The starting design is a helical minibinder of 76 residues, modelled against a type II toxin-antitoxin system RelE/ParE family toxin from Cyclobacteriaceae.

Target: MIKSYTVIFNPQVYDDIKDSLAHYRKETKSEILGQRFLKAVRTNIKKLNKNPLNYQIRYRDIRFLEIVPFPHLAHFRVDEENKIVRVEAIIHPVQDPNKWHSKTSL

Starting design: MKAEEIFEEVLEEFKKRGLEVDEENAPEAYGFLAEAMEDDDIDINDAMLLASLAFKNATEEEIQEAAELLLEKLKE

Folding the sequences together gives this model.
């Protein structure tokens, strides 16, 4: 299979992923949600093989990819000349405090 | 040979070379491998993720070597 762009990860991304896995393991006391997170990362990152320039630049030369259905954003840049997408971080945005979240979900 | 047995062989090989298994994240790497193999499209990025999850304190070069061996064995 021939792909348009090659996706590579900044090594820091693996630490970002480990942080998210630890968070979900602690929150659910199970590895199931972490495994789903890993699958979501894989599935969404593969979208960047095609048309990574369709994502709007957000700051400097960084674009965001949503890691659906998780709230995380992959921060990436595109080297058009070499056809490389470099993922620099996978970051969870700030969330509401748990006490407000639990009160509004009931 | 099942993909999980191949992953264990790679883990044991690199443990012998002195790498430490990341016991907190390695079980999720096993789960990820099982789902990836259902698609038959495991690539070098998948292998890098598996290797990075499986070991702690490994150098980028050691992770690359583990990932390449894993991908190579999975294609056999």
């Amino acid at each position: 299979m021939i792909k348009s762009y090659t996706v590579i990860f900044n090594p820091q991304v693996y630490d970002d992923i480990k942080d998210s896995l630890a968070h979900y393991r602690k929150e659910t006391k199970s590895e199931i949600l972490g495994q789903r997170f890993l699958k979501a990362v894989r599935t969404n990152i593969k979208k960047l093989n095609k048309n990574p320039l369709n994502y709007q630049i957000r700051y400097r030369d960084i674009r965001f990819l949503e890691i659906v259905p998780f709230p995380h954003l992959a921060h990436f840049r595109v080297d058009e000349e070499n056809k490389i997408v470099r993922v620099e971080a996978i970051i969870h945005p700030v969330q509401d405090p748990n006490k407000w979240h639990s009160k509004t979900s009931l | 040979m099942k993909a999980e047995e191949i992953f264990e062989e790679v883990l044991e090989e690199f443990k012998k070379r002195g790498l430490e298994v990341d016991e907190e994240n390695a079980p999720e790497a096993y789960g990820f491998l099982a789902e990836a193999m259902e698609d038959d499209d495991i690539d070098i990025n998948d292998a890098m993720l598996l290797a990075s999850l499986a070991f702690k304190n490994a150098t980028e070069e050691e992770i690359q070597e583990a990932a390449e061996l894993l991908l190579e064995k999975l294609k056999e």

The binder lays helices 2 and 3 across a largely helical face of the target. Its L49, L53 and F32 cover the target's Y14, I17 and L38, while its D22, E28, D43 and D46 form salt bridges with surrounding lysines and arginines. All structures and binding changes here are computed by a model, and none is measured. Each mutant is built on the template, the best design so far.

We begin with E24Q/G31Y/D43E. The binder's E24 hydrogen-bonds through backbone to target R25, G31 grazes target Q35, and D43 pairs with target K3 and K46. Applied to the template, the set is predicted to be binding-neutral. Y31 packs on Q35 and E43 adds a hydrogen bond to target N49, but losses elsewhere, including the binder's D22 salt bridge, may offset this.

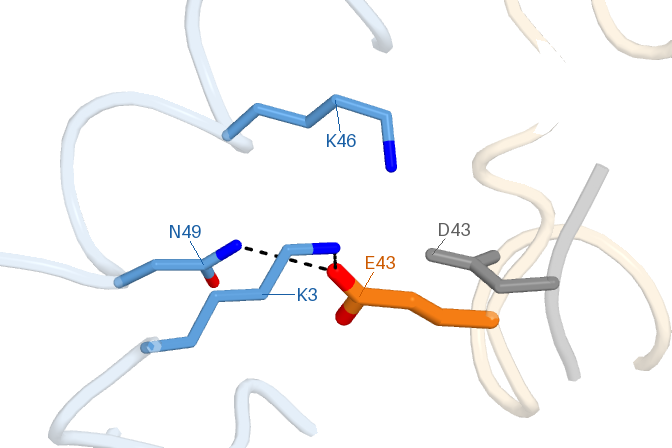
D43E beside target K3, K46 and N49, with the old side chain gray, the new one orange and target residues blue. Here and below, any dashes link polar atoms that lie close in one sampled model; the text counts only contacts that most of the models share.

In F32L/E60R, the outgoing phenylalanine rests on target L38 and R42, and the glutamate on target P11. The prediction is a probable wash. L32 keeps both partners, suggesting that an aromatic ring is dispensable here, while R60 hardly reaches P11.

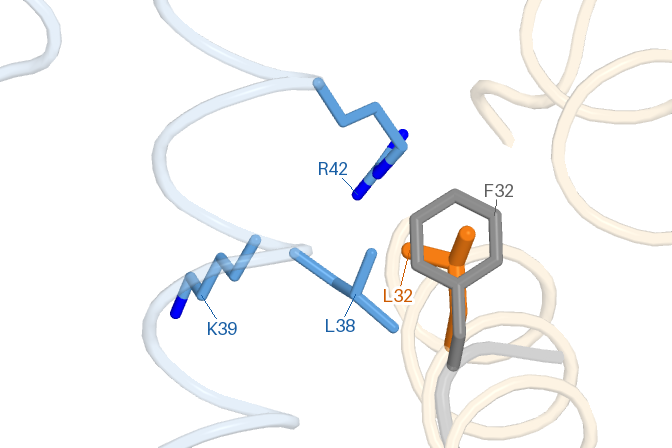
F32L with target L38, K39 and R42.

E28D/D41E shortens one acid and lengthens another. E28 lies against target L21, E31 and Q35 and pairs with target R25, while D41 brushes target R42. The mutant's computed affinity is about maintained. D28 retains L21 and the salt bridge, though its charge sits near the like-charged E31. E41 remains marginal.

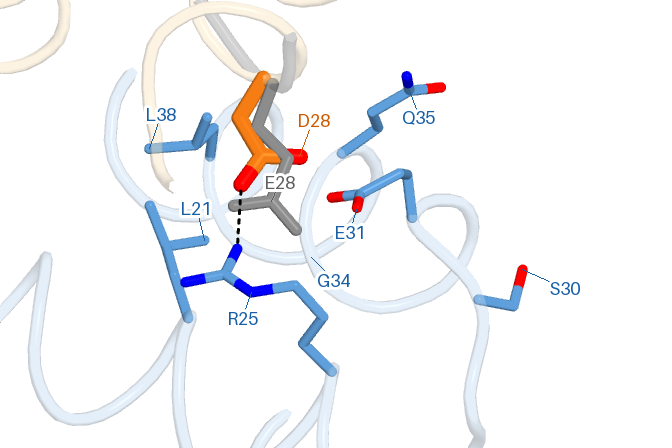
E28D among target L21, R25, E31 and Q35.

D41E/L53D repeats that lengthening and replaces a leucine packed against target K18 and L38. The predicted hold becomes far looser. D53 makes only glancing contact, and the binder's L49 also loses L38. Since D41E was tolerated before, the likely cause is a carboxylate on a greasy patch, where it sheds water for little return.

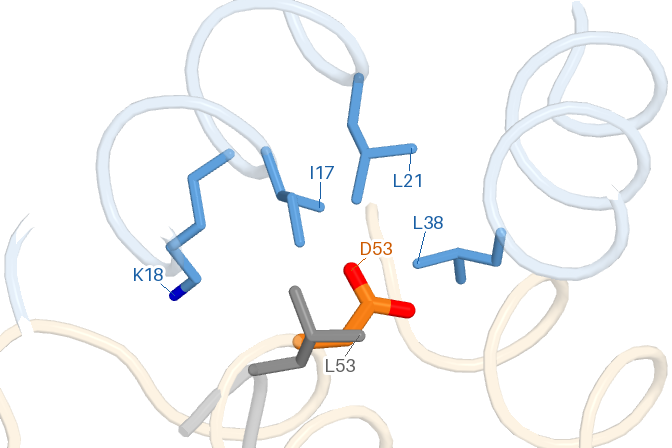
L53D facing target I17, K18, L21 and L38.

F32L/A36R/D43I alters the phenylalanine on target L38 and R42, an alanine just within reach of R42, and the aspartate paired with target K3 and K46. Together they are predicted to disfavor binding. L32 keeps only L38, I43 finds no stable partner, and R36 brings positive charge close to R42 and K46. Repulsion and lost salt bridges are both plausible causes.

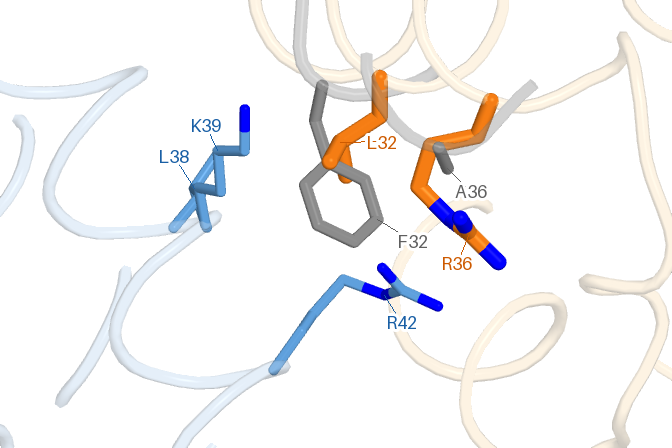
F32L and A36R near target L38, K39 and R42.

L49F/F55W enlarges the leucine on target Y14, I17 and L38 and the phenylalanine with a backbone hydrogen bond to target K18. A large impairment is predicted. W55 keeps that bond, while F49 trades L38 for target F9 and V41. The ring may fit poorly, but the contacts do not clearly explain so steep a drop.

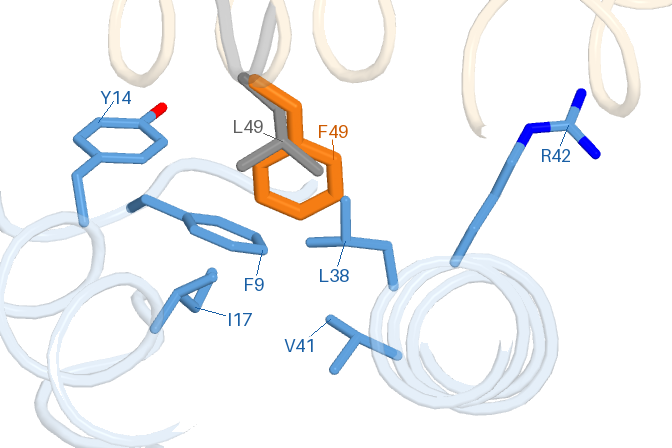
L49F amid target F9, Y14, I17, L38 and V41.

E28F/S52A removes the glutamate paired with target R25 and trims a serine that rests on target Y14 and bonds through backbone to target K18. Predicted affinity increases, and this mutant becomes the template. F28 spreads across target L21, R25, E31, G34, Q35 and L38, while A52 preserves the serine's contacts. Burying nonpolar surface probably outweighs the lost salt bridge, though either substitution could contribute.

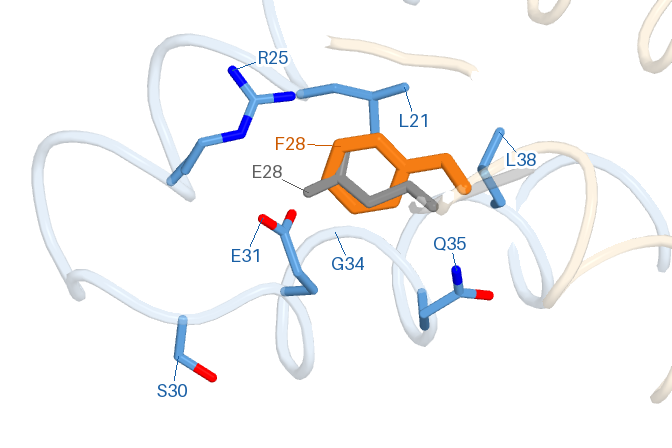
E28F against target L21, R25, E31, G34, Q35 and L38.

D22L/F28Y/F32Q changes the aspartate paired with target K18, the newly installed ring, and the phenylalanine on target R42. The modelled hold is far looser. No reliable pose emerges, so there are no new contacts to interpret and no single substitution to blame.

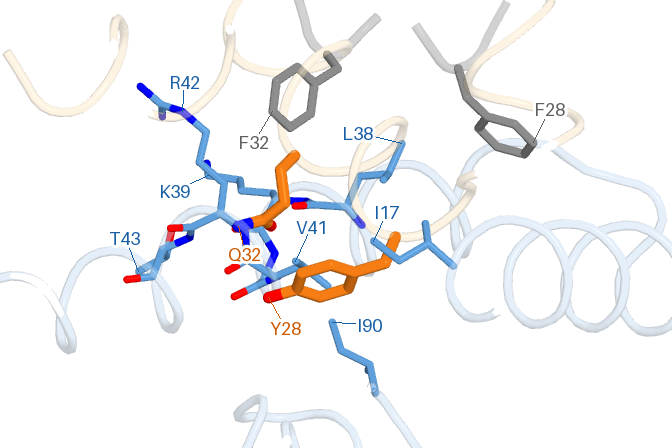
F28Y and F32Q, overlaid on the earlier design's pose, with target residues including L38, K39 and R42.

In N45S/E60W, the asparagine currently packs on target F9 and the glutamate on target P11. The pair is predicted to be binding-neutral. S45 only skims target V7 and K46, whereas W60 covers P11 and target Y14. The binder's I63 loses Y14, so the tryptophan may merely exchange one contact for another.

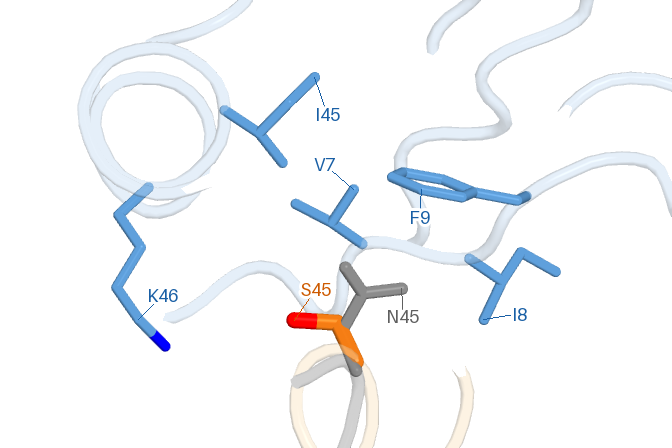
N45S near target V7, I8, F9 and K46.

D22E/G31Y/N45Y revisits the partner of target K18, the glycine near target Q35 and the asparagine on target F9. The model indicates a severe impairment. Y31 again packs on Q35, but E22 has no lasting contact and Y45 merely grazes target V7. G31Y was tolerated earlier, so suspicion falls on the lost salt bridge and the bulk at position 45.

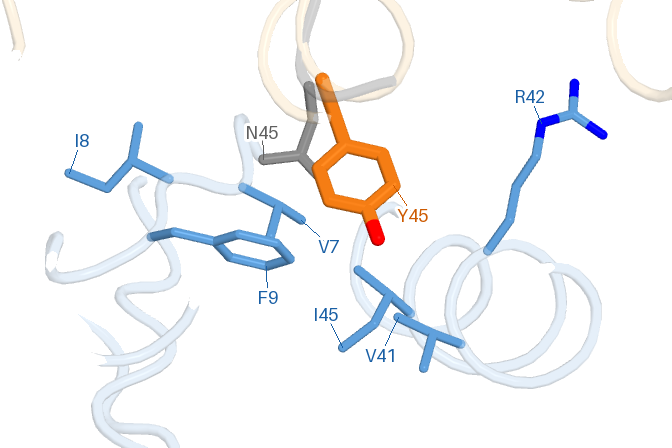
N45Y beside target V7, I8 and F9.

F28L/M48R shrinks the ring spanning target L21 to L38 and replaces a methionine at the fringe of target Y14. Computed affinity increases, making this the template. L28 touches target L21 and Q35, and R48 only brushes target I8 and Y14. Those sparse contacts do not explain the gain. It may come from rearrangement around target R42, which gains packing from the binder's A36 and D39 and swaps its salt bridge from the binder's D46 to D41.

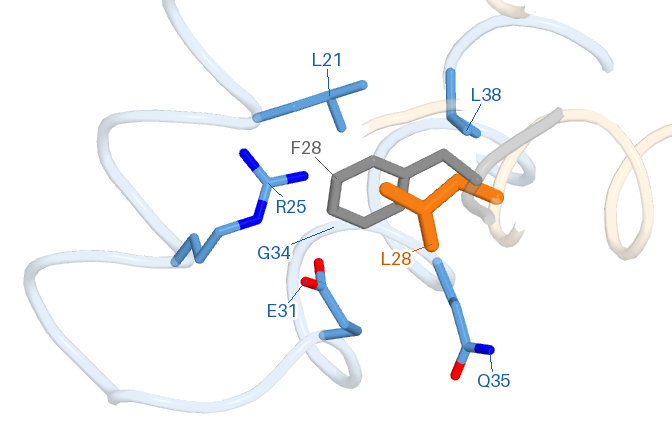
F28L with target L21, Q35 and their neighbors.

L28M/L49Q replaces two leucines, one on target L21 and Q35, the other on target Y14 and I17. The predicted hold loosens. M28 makes broader contact, much as phenylalanine did, while Q49 leaves Y14 for target F9. A polar amide in this hydrophobic site is the likelier liability.

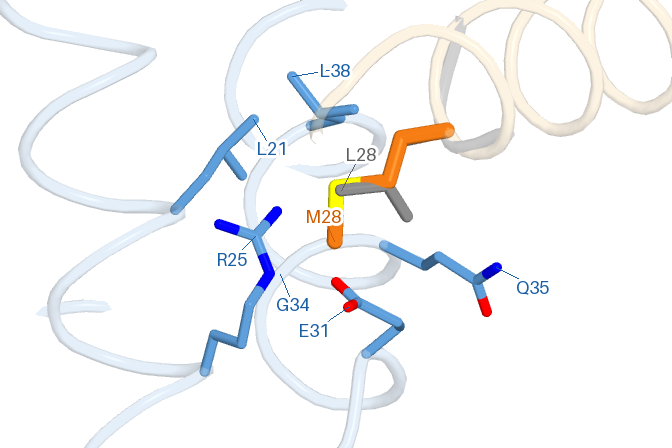
L28M among target L21, E31, G34, Q35 and L38.

A52Q/F55Q/E60Q puts glutamine in place of the alanine on target Y14, the phenylalanine that, like the alanine, bonds through backbone to target K18, and the glutamate on target P11. The combination is predicted to strongly disfavor binding. All these contacts survive, so they leave the result unexplained. Crowding at position 52, or loss of the ring's support for its own loop, is possible.

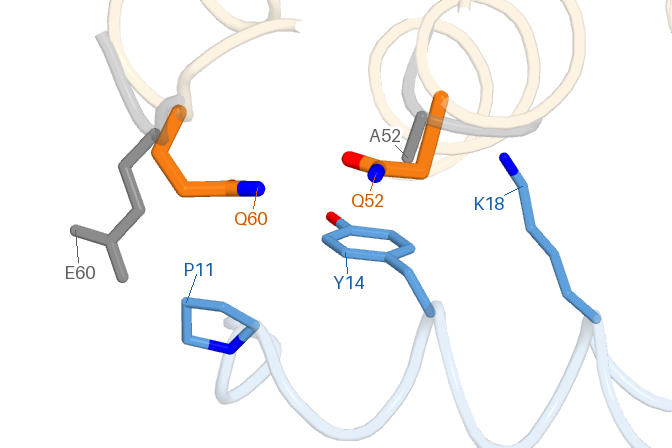
A52Q and E60Q with target P11, Y14 and K18.

E9K/L28E reverses a charge away from the interface and returns glutamate to the leucine's site on target L21 and Q35. The prediction is a probable impairment. K9 stays out of contact, and E28 recovers its salt bridge to target R25 while the binder's E24 loses its own. This supports the inference that position 28 prefers a nonpolar side chain.

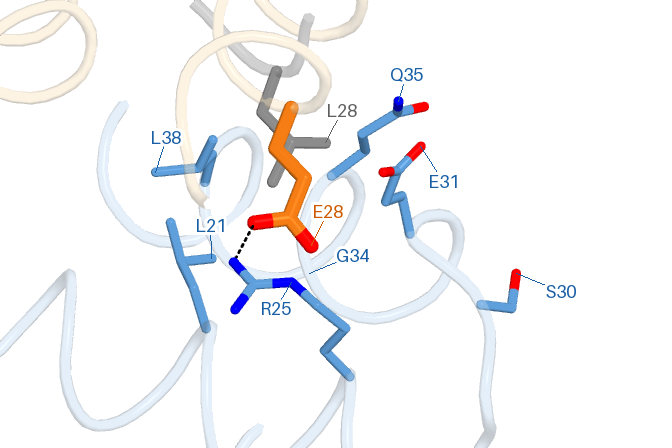
L28E beside target L21, R25, E31 and Q35.

E24D/N25L/L28R changes two binder residues hydrogen-bonded to target R25, along with the leucine on target L21 and Q35. Predicted affinity decreases sharply. D24 scarcely reaches R25, L25 packs on target K18 instead, and R28 pairs with target E31 but sits close to the positive R25. Stripping that arginine of partners while adding like charge probably costs more than the new pair returns.

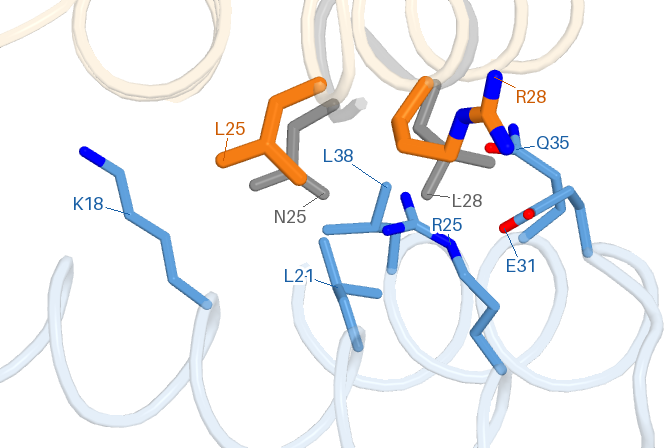
L28R and N25L near target K18, L21, R25 and E31.

K2S/E35D/E60Q alters a lysine with no regular target contact and the glutamates resting on target K39 and P11. The predicted hold tightens, and the mutant becomes the template. D35 and Q60 keep the same partners and S2 has none, so the contacts offer no clear reason for the gain.

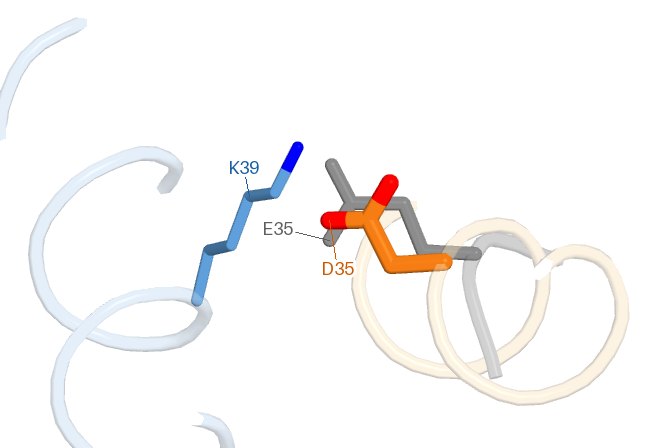
E35D next to target K39.

This template is the best design overall. It carries K2S/E28L/E35D/M48R/S52A/E60Q relative to the start and is predicted to bind far better, with a confidently modelled interface.

Best design: MSAEEIFEEVLEEFKKRGLEVDEENAPLAYGFLADAMEDDDIDINDARLLAALAFKNATQEEIQEAAELLLEKLKE

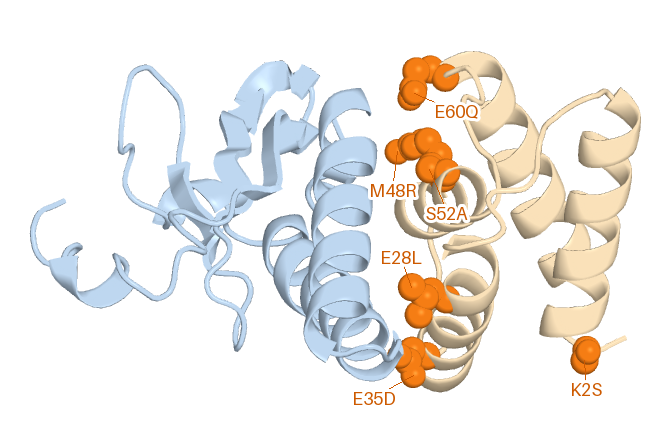
The whole final complex, with the target pale blue, the binder pale orange and side chains that differ from the start as orange spheres.

Against this target, the predictions favor a nonpolar center with an acidic rim, although substitutions came in groups and individual preferences remain inferences. In the center, they favor leucine at binder positions 49 and 53, covering target Y14, I17 and L38, and leucine or phenylalanine at 28, on target L21 and Q35. Binder position 32 accepts phenylalanine or leucine, and a small residue at 52 and phenylalanine at 55 are worth keeping. At the rim, they favor binder D22 for target K18, binder E24 and N25 for target R25, and binder D39, D41, D43 and D46 for target R42 and K46. They argue against polar or charged side chains at 49 and 53, aromatic bulk at 45 and 49, and arginine at 28 or 36, where it meets the target's own positive charges.